User: An exposed phenylalanine sits on a helix of my target, an NYN domain-containing protein from Brevundimonas. The target sequence is: MARSGTRGGQTPAIRRDGFRLPVFRKRARLYVDGFNLHHAILDLNRHELLWLDLMALGRALLPPGERLTGAVWVSAHRPQRKDRMQAMMAYEAALVARDVRCLMGHFVVHGDHCHACGHQWMDATEKQSDVNLALSIAADAAADRFDTAYIVTTDGDHAATTRFLHESYPHKRIVSVAPPGRGHNRQLLEWAHARTEIETGMLERCGLPERVLTPSGYVERPTGWRSRAESPPPPEPSPPTPEIQRGHLRLVVSNA

The starting minibinder is: MSKAEKRYEVIQLLKDISNKAGALYDILRRNPDLLDRESTKEFFSWILDKMGENVEEIKKILE

Folding the sequences together gives this model.
């Protein structure tokens, strides 16, 4: 008789092997809403935790019957702030060196005005990251690249994503992952099969090394992503500018 | 905005449209029974609307 598919194609003379582990663990992939996670970590006031190994984090989230086969990180570059862009480029390079697929969108600069007084200013709006995340999951499902998807976001627009996956790929498992200090979006959960959360202790254990070797040389933890205890005393900082984040989730518009 | 900055932004928007179109094509090609489902229509419409926003942004930059 034909061989079983579990042990190098041998015979089925023995029904069971009580010590045999499954030949295939379920394939898991991690999908990270980069801004959503970034701002959740900033709200902890633990900026050193931003320098995060997403493959390690993905492995820490999995139950024993799953193995992590990849991660996708969705974010964007902000070209109007060179220091913020350099930090994100360094992080992107570190993630790519650790086999994370990075999907980078962009910020669009536009004029805006007060309808009451006519005052004008320039604003930057991040575009497309939610759609980039949603499409990466759906395309990977269609290509049968995972058995379980772990989706890190609280953005309710992803209810359309989880519903689509639930109906179109019913044999695939969808797990909602809450960023640290966040709850789950209820509409997203409606079509998810399970939920879990990122604990601060996971972040503490899943740091990247201070320097990461890439094909182009080393990249280093950005200076703004260091713990306060390890930084020199700061000069008097400038007030936050409208186009940078400072540990909160309000980043869609400039301050009035 | 400089001519170089305008060129960079248009290229990024076109690249984004192309990637989204390719992903939608791959999804449909691999699962041809999807089109009659309301969740497919909702999901694809959301993606196509975002691609349309990029098209309009390109046209605005080129004015």
């Amino acid at each position: 008789m034909a061989r079983s598919g579990t042990r190098g194609g041998q015979t089925p003379a023995i029904r069971r092997d009580g010590f045999r582990l499954p030949v295939f663990r379920k394939r898991a992939r991690l999908y990270v809403d980069g801004f959503n996670l970034h701002h959740a970590i900033l709200d902890l006031n633990r900026h050193e935790l931003l320098w995060l190994d997403l493959m390690a984090l993905g492995r820490a989230l999995l139950p024993p019957g799953e193995r992590l086969t990849g991660a996708v990180w969705v974010s964007a570059h902000r070209p109007q702030r060179k220091d913020r862009m350099q930090a994100m480029m360094a992080y992107e390079a570190a993630l790519v060196a650790r086999d994370v697929r990075c999907l980078m969108g962009h910020f669009v600069v536009h004029g805006d005005h007060c309808h009451a007084c006519g005052h004008q200013w320039m604003d930057a709006t991040e575009k497309q990251s939610d759609v980039n995340l949603a499409l990466s999951i759906a395309a990977d499902a269609a290509a049968d690249r995972f058995d379980t998807a772990y989706i890190v976001t609280t953005d309710g627009d992803h209810a359309a994503t989880t519903r689509f996956l639930h109906e179109s790929y019913p044999h695939k498992r969808i797990v909602s992952v809450a960023p640290p200090g966040r709850g789950h979006n209820r509409q997203l959960l409606e079509w998810a099969h399970a939920r879990t959360e990122i604990e601060t202790g996971m972040l503490e254990r899943c740091g990247l090394p201070e320097r990461v070797l890439t094909p182009s040389g080393y990249v280093e933890r950005p200076t703004g992503w260091r713990s306060r205890a390890e930084s020199p005393p700061p000069p008097e900082p400038s007030p936050p500018t409208p186009e940078i984040q400072r540990g909160h989730l309000r980043l869609v518009v400039s301050n009035a | 905005m400089s001519k170089a900055e305008k060129r960079y932004e248009v290229i990024q928007l076109l690249k984004d449209i192309s990637n989204k179109a390719g992903a939608l094509y791959d999804i449909l090609r691999r699962n041809p029974d999807l089109l009659d489902r309301e969740s497919t229509k909702e999901f694809f419409s959301w993606i196509l609307d975002k691609m349309g926003e990029n098209v309009e942004e390109i046209k605005k930059i080129l004015e």

How do they fit together?

Model: The binder's first and third helices lie against a target surface that includes that phenylalanine, F164, along with V131, L135 and several alanines. Every structure and effect here comes from prediction, with no binding measured. Each candidate is compared with the reference, the best design so far.

User: How does F43I/F44Q alter the way the binder recognises the target?

Model: Predicted recognition worsens sharply. In the reference, both third-helix phenylalanines press on target F164, and F43 also reaches A134, A138 and T161. Without them, no reliable pose emerges. Losing two rings probably strips the hydrophobic core, though their shares can't be separated.

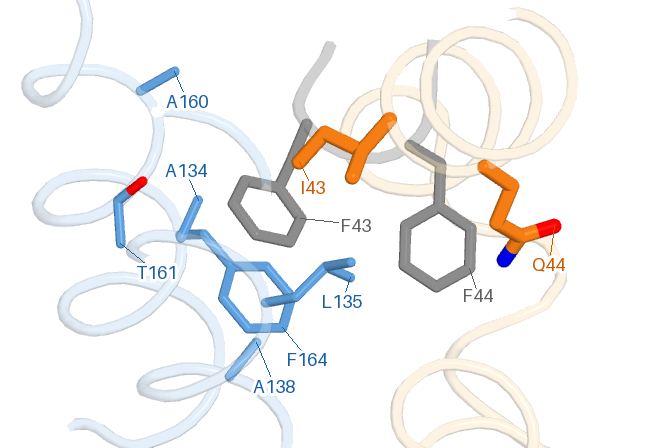
F43I/F44Q near target A134, A138, T161 and F164, with old side chains gray, new ones orange and target residues blue. The close-ups each come from a single predicted structure, whose polar contacts are dashed; the description keeps to bonds found in a majority of the models.

User: Tell me whether L34Y/K60N affects binding.

Model: It doesn't appear to in the prediction. On the short second helix, L34 touches target F164 and S168, whereas tyrosine finds no lasting partner. Position 60, late in the third helix, has none either way. Binder L13 also loses target H106, so these contacts look dispensable.

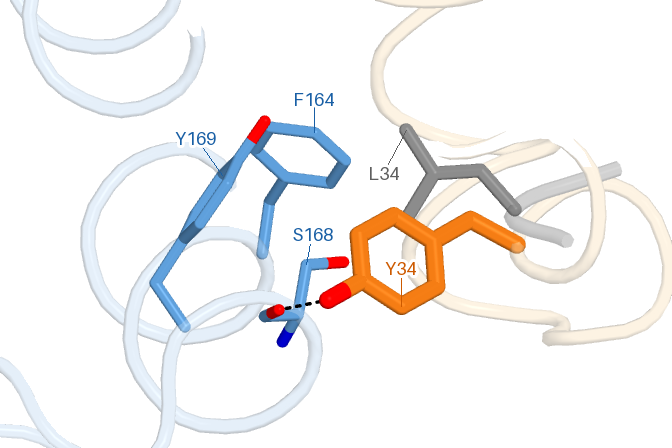
L34Y beside target F164, S168 and Y169.

User: Which direction does affinity move with R37L/N54Q?

Model: Upward, as modelled, and this becomes the reference. In the loop before the third helix, R37 hydrogen-bonds to the backbone of target E167; leucine instead rests against E167 and S168. Along that helix, Q54 still touches target Q128 but lacks the asparagine's hydrogen bond. Added nonpolar packing may outweigh both lost bonds, although neither swap is isolated.

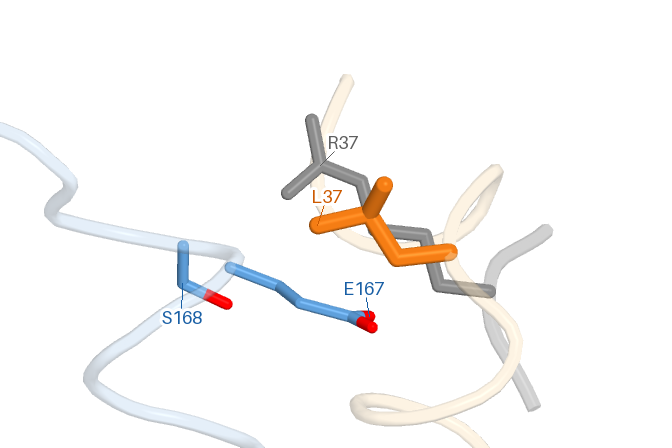
R37L beside target E167 and S168.

User: Relative to the reference, would I47Y/Q54N raise or lower binding?

Model: Lower it greatly, the prediction says. Third-helix I47 sits on target V131 and L135. Tyrosine keeps those contacts and hydrogen-bonds to their backbones and T161, but the binder shifts: F43 loses target A134, W46 loses D130 and A134, and N54 only grazes Q128. Since N54 merely restores the starting residue, the bulky tyrosine is the likelier cause.

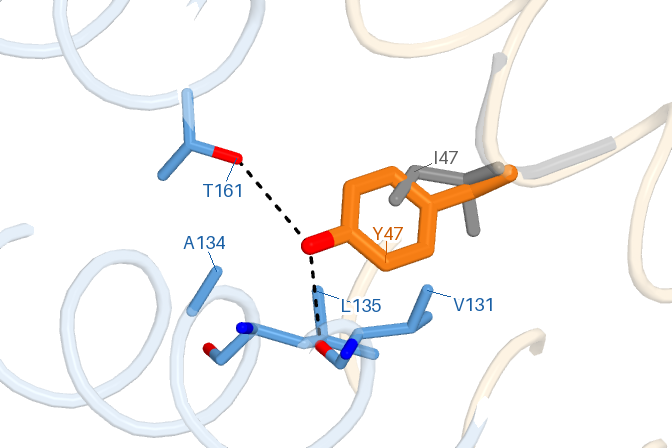
I47Y near target V131, A134, L135 and T161, with the old binder laid onto the new pose.

User: Up, down or flat: how does F44N/E57K affect binding?

Model: Far down, by prediction. The reference has F44 on target F164 and third-helix E57 just brushing V108, while the candidate has no dependable pose. Both polar replacements of F44 accompany a collapse, suggesting its ring matters, but the charge reversal could contribute.

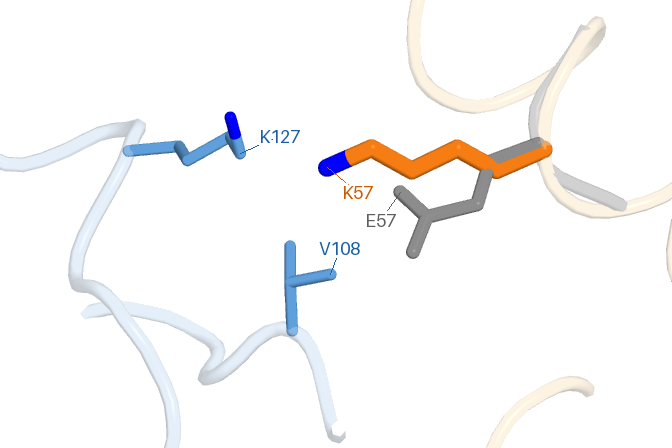
E57K near target V108 and K127, with the variant laid onto the earlier design's pose.

User: Should L13I/F43I be considered a gain-of-binding variant?

Model: No, it is expected to lose binding. First-helix L13 gives up a faint touch on target H106. F43 spans target A134, L135, A138, T161 and F164, but isoleucine retains only F164, and the pose moves. The shorter, branched side chain probably can't fill the space the ring occupies.

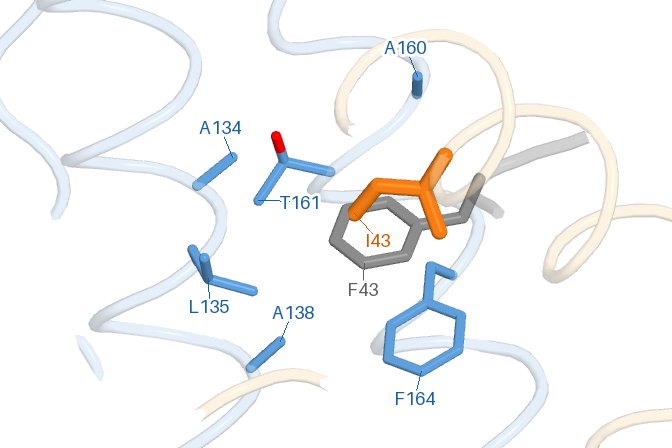
F43I among target A134, L135, A138, T161 and F164.

User: How does I47H/E57N alter recognition?

Model: It becomes much worse in the model. I47's packing on target V131 and L135 and E57's slight contact with V108 give way to no trustworthy pose. A polar ring plausibly suits that greasy patch poorly, though histidine isn't tested alone.

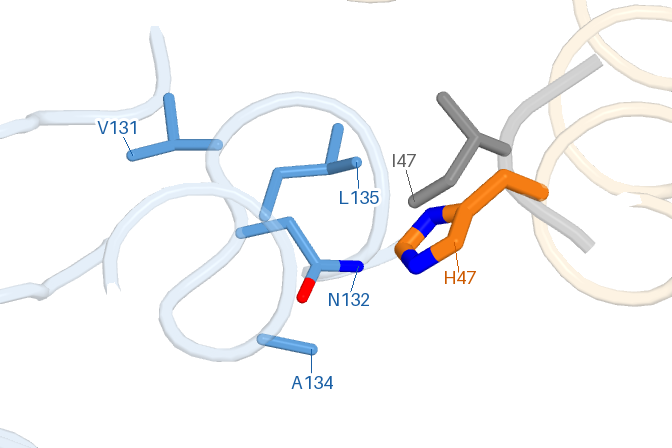
I47H near target V131, N132 and L135.

User: Does D16E/K50Q affect binding?

Model: It seems to: predicted binding improves, and both swaps carry forward. First-helix D16 only skims target Q128 and N132, whereas the longer glutamate lies against H106 and hydrogen-bonds to its backbone. Third-helix Q50 keeps the lysine's contact with target V131 and adds hydrogen bonds to Q128. Binder Q54 also bonds to Q128, while E9 and E57 settle on V108. Either swap could be responsible.

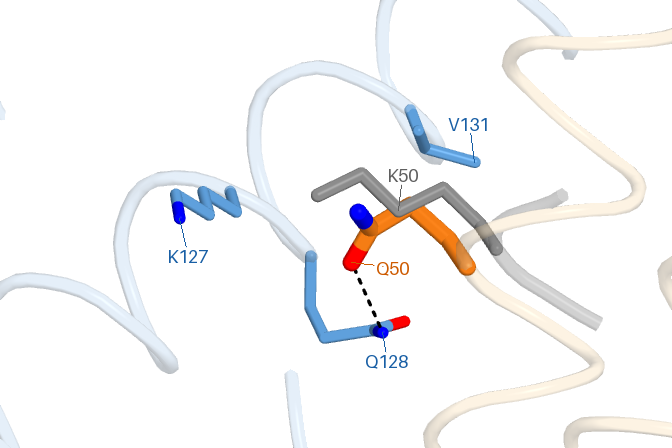
K50Q beside target K127, Q128 and V131.

User: Which way does affinity go with E9D/Q50V?

Model: Computed affinity rises, making this the reference. First-helix D9 packs less against target H106 than glutamate does, but keeps the hydrogen bond to it and the V108 contact. V50 trades the bonds to target Q128 for packing on Q128 and V131, and binder E53 gains a salt bridge to K127. Valine may suit this partly nonpolar spot, but the credit belongs to the pair.

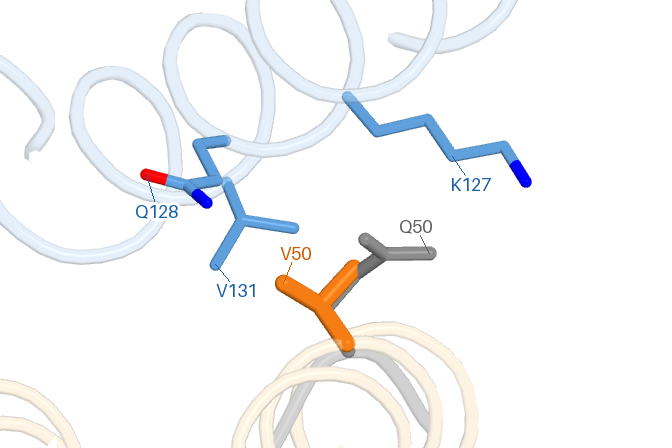
Q50V beside target K127, Q128 and V131.

User: Would R30K/E57Q be expected to raise or lower binding?

Model: Neither; it would likely stay about the same. At the end of the first helix, R30 covers target A142 and A143, and lysine keeps only A142. E57 touches target V108 and hydrogen-bonds to H110, while glutamine just grazes them and Q128. These edge contacts seem to count for little.

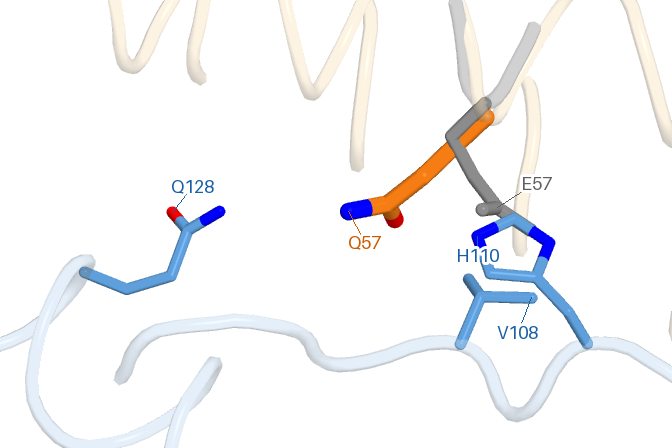
E57Q near target V108, H110 and Q128.

User: Up, down or flat for E16K/A23L?

Model: Down, in the prediction. Lysine loses E16's hydrogen bond to the backbone of target H106, only brushing G105, H106 and Q128. First-helix L23 touches target L135 just as alanine does. Binder D9 and E57 also lose V108, and L13 loses H106, so the charge reversal may loosen the hold on this target loop.

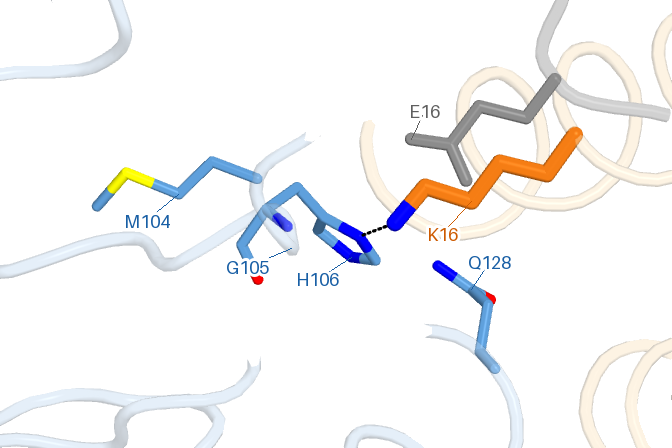
E16K near target G105, H106 and Q128.

User: Is K20F/A23T a gain-of-binding variant?

Model: Yes, a gain is predicted, and it becomes the reference. First-helix K20 lies across target V131 and L135 and hydrogen-bonds to N132; phenylalanine drops the bond but packs against all three. T23 keeps alanine's L135 contact. Binder E16 and W46 lose packing on H106 and D157, respectively. A ring probably covers this hydrophobic patch better than lysine, though threonine may help too.

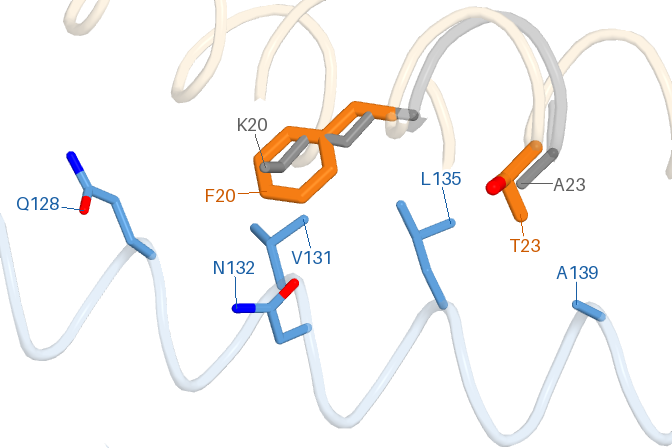
K20F/A23T near target V131, N132, L135 and A139.

User: What does I47V/K60E do to recognition?

Model: Modelled recognition is essentially unchanged, so the reference stays. Valine preserves isoleucine's contacts with target V131 and L135, consistent with a preference for compact aliphatic residues here. K60 has no stable partner, and glutamate scarcely reaches target H110.

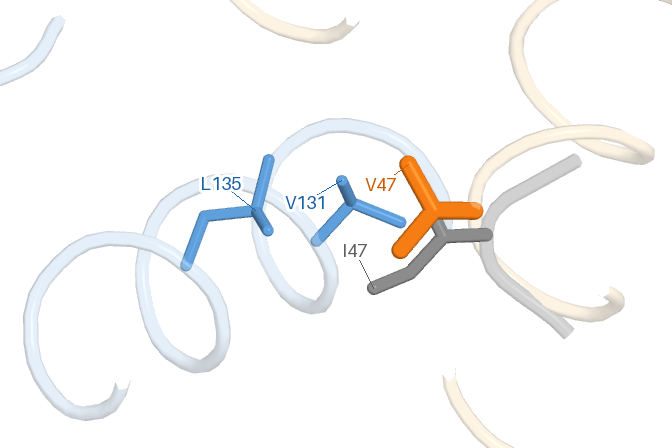
I47V beside target V131 and L135.

User: Tell me whether Q12N/F43I affects binding.

Model: It seems to: predicted binding weakens. First-helix position 12 touches target H106 either way. I43 keeps target T161 and F164 but loses the ring's reach to A134 and A138. Binder E16 regains packing on H106, while E57 loses its bond to H110. All three candidates with F43I fall behind, which implicates that swap.

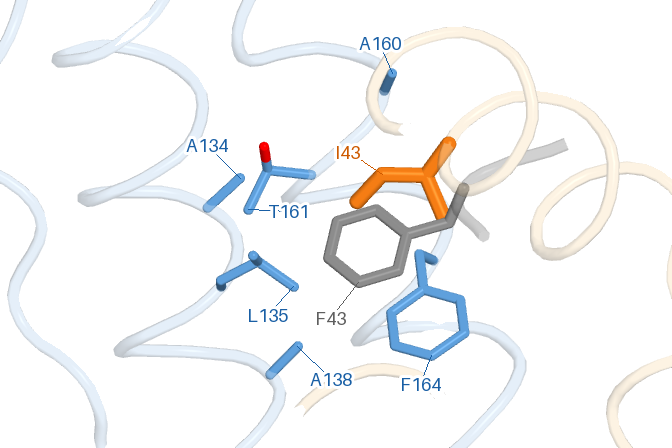
F43I among target A134, A138, T161 and F164.

User: Where does affinity move with T23P/E57Q?

Model: Downward, as computed. Proline turns T23's contact with target L135 into a graze of L135 and A139, and binder F20 loses N132. Q57 gives up the hydrogen bond to target H110 and only skims V108 and A124. E57Q appears in an earlier neutral pair, so proline, which disrupts helical backbone bonding, is the stronger suspect.

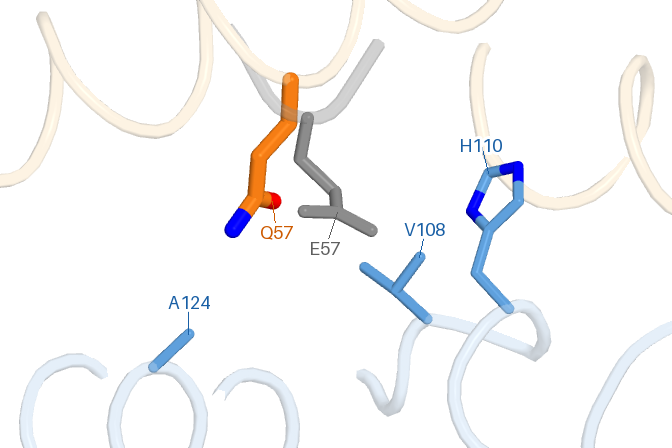
E57Q near target V108, H110 and A124.

User: Against the reference, would N31S/L34I raise or lower binding?

Model: Most likely neither, by prediction. In the loop after the first helix, N31 has no lasting partner, while serine touches and hydrogen-bonds to target Y169. I34 adds target F164 to leucine's S168 contact. The extra contacts bring no clear benefit, perhaps because they lie at the rim.

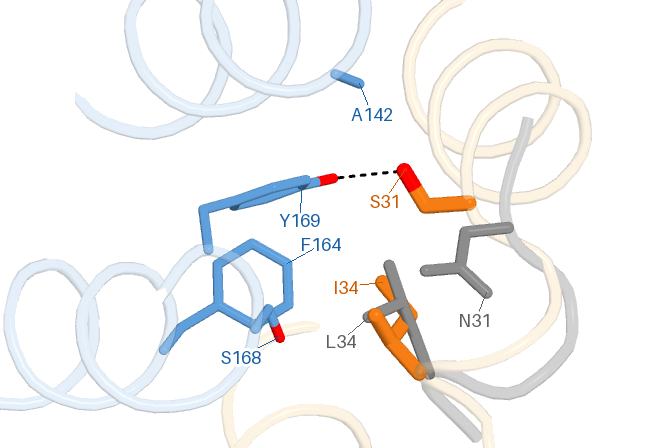
N31S/L34I near target F164, S168 and Y169.

User: Up, down or flat with T40W/V50D?

Model: Steeply down, in the model. Third-helix position 40 still touches target F164, and position 50 still touches K127 and V131. Binder N31 gains a bond to Y169 and L34 reaches F164, but Y8 loses H106, and D9 and E57 lose their bonds to H106 and H110. The local contacts don't explain so large a drop; tryptophan's bulk or a carboxylate against V131 might.

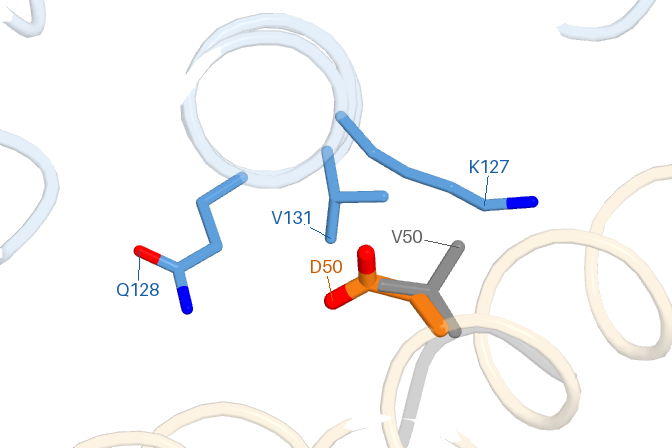
V50D beside target K127, Q128 and V131.

User: Which design is best overall?

Model: The one carrying E9D/D16E/K20F/A23T/R37L/K50V/N54Q. It has a confidently modelled interface and is predicted to bind far better than the start: MSKAEKRYDVIQLLKEISNFAGTLYDILRRNPDLLDLESTKEFFSWILDVMGEQVEEIKKILE

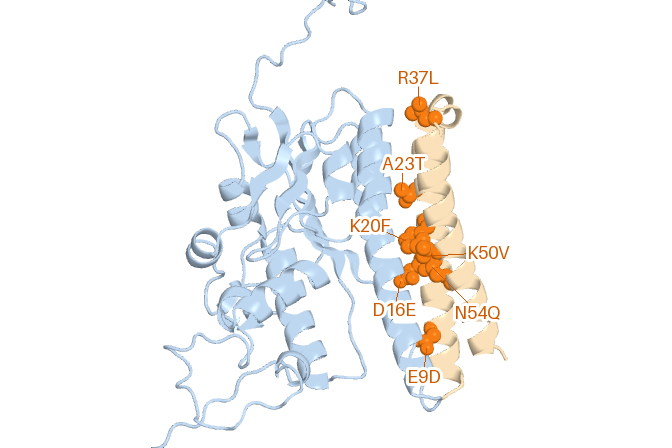
The final complex, with the target pale blue, the binder pale orange and side chains that differ from the start as orange spheres.

User: What does this target want from a binder?

Model: The predictions favor a hydrophobic centre: phenylalanines at binder 43 and 44 against target F164, with F43 reaching A134 and A138, and isoleucine or valine at 47 on V131 and L135. The best design extends that surface with F20, L37 and V50, and retains W46 beside target V131 and A134. Around it, binder D9 and E16 hydrogen-bond to target H106, while E42 and E53 pair with R163 and K127. Binder positions 30, 31, 34 and 60 appear tolerant.

Since every swap comes with a partner, the cautions are inferences. The predictions disfavor isoleucine at 43, polar residues at 44, large or polar rings at 47, lysine at 16, proline at 23, and tryptophan at 40 combined with aspartate at 50. Extra hydrogen bonds alone are no guarantee of better predicted binding.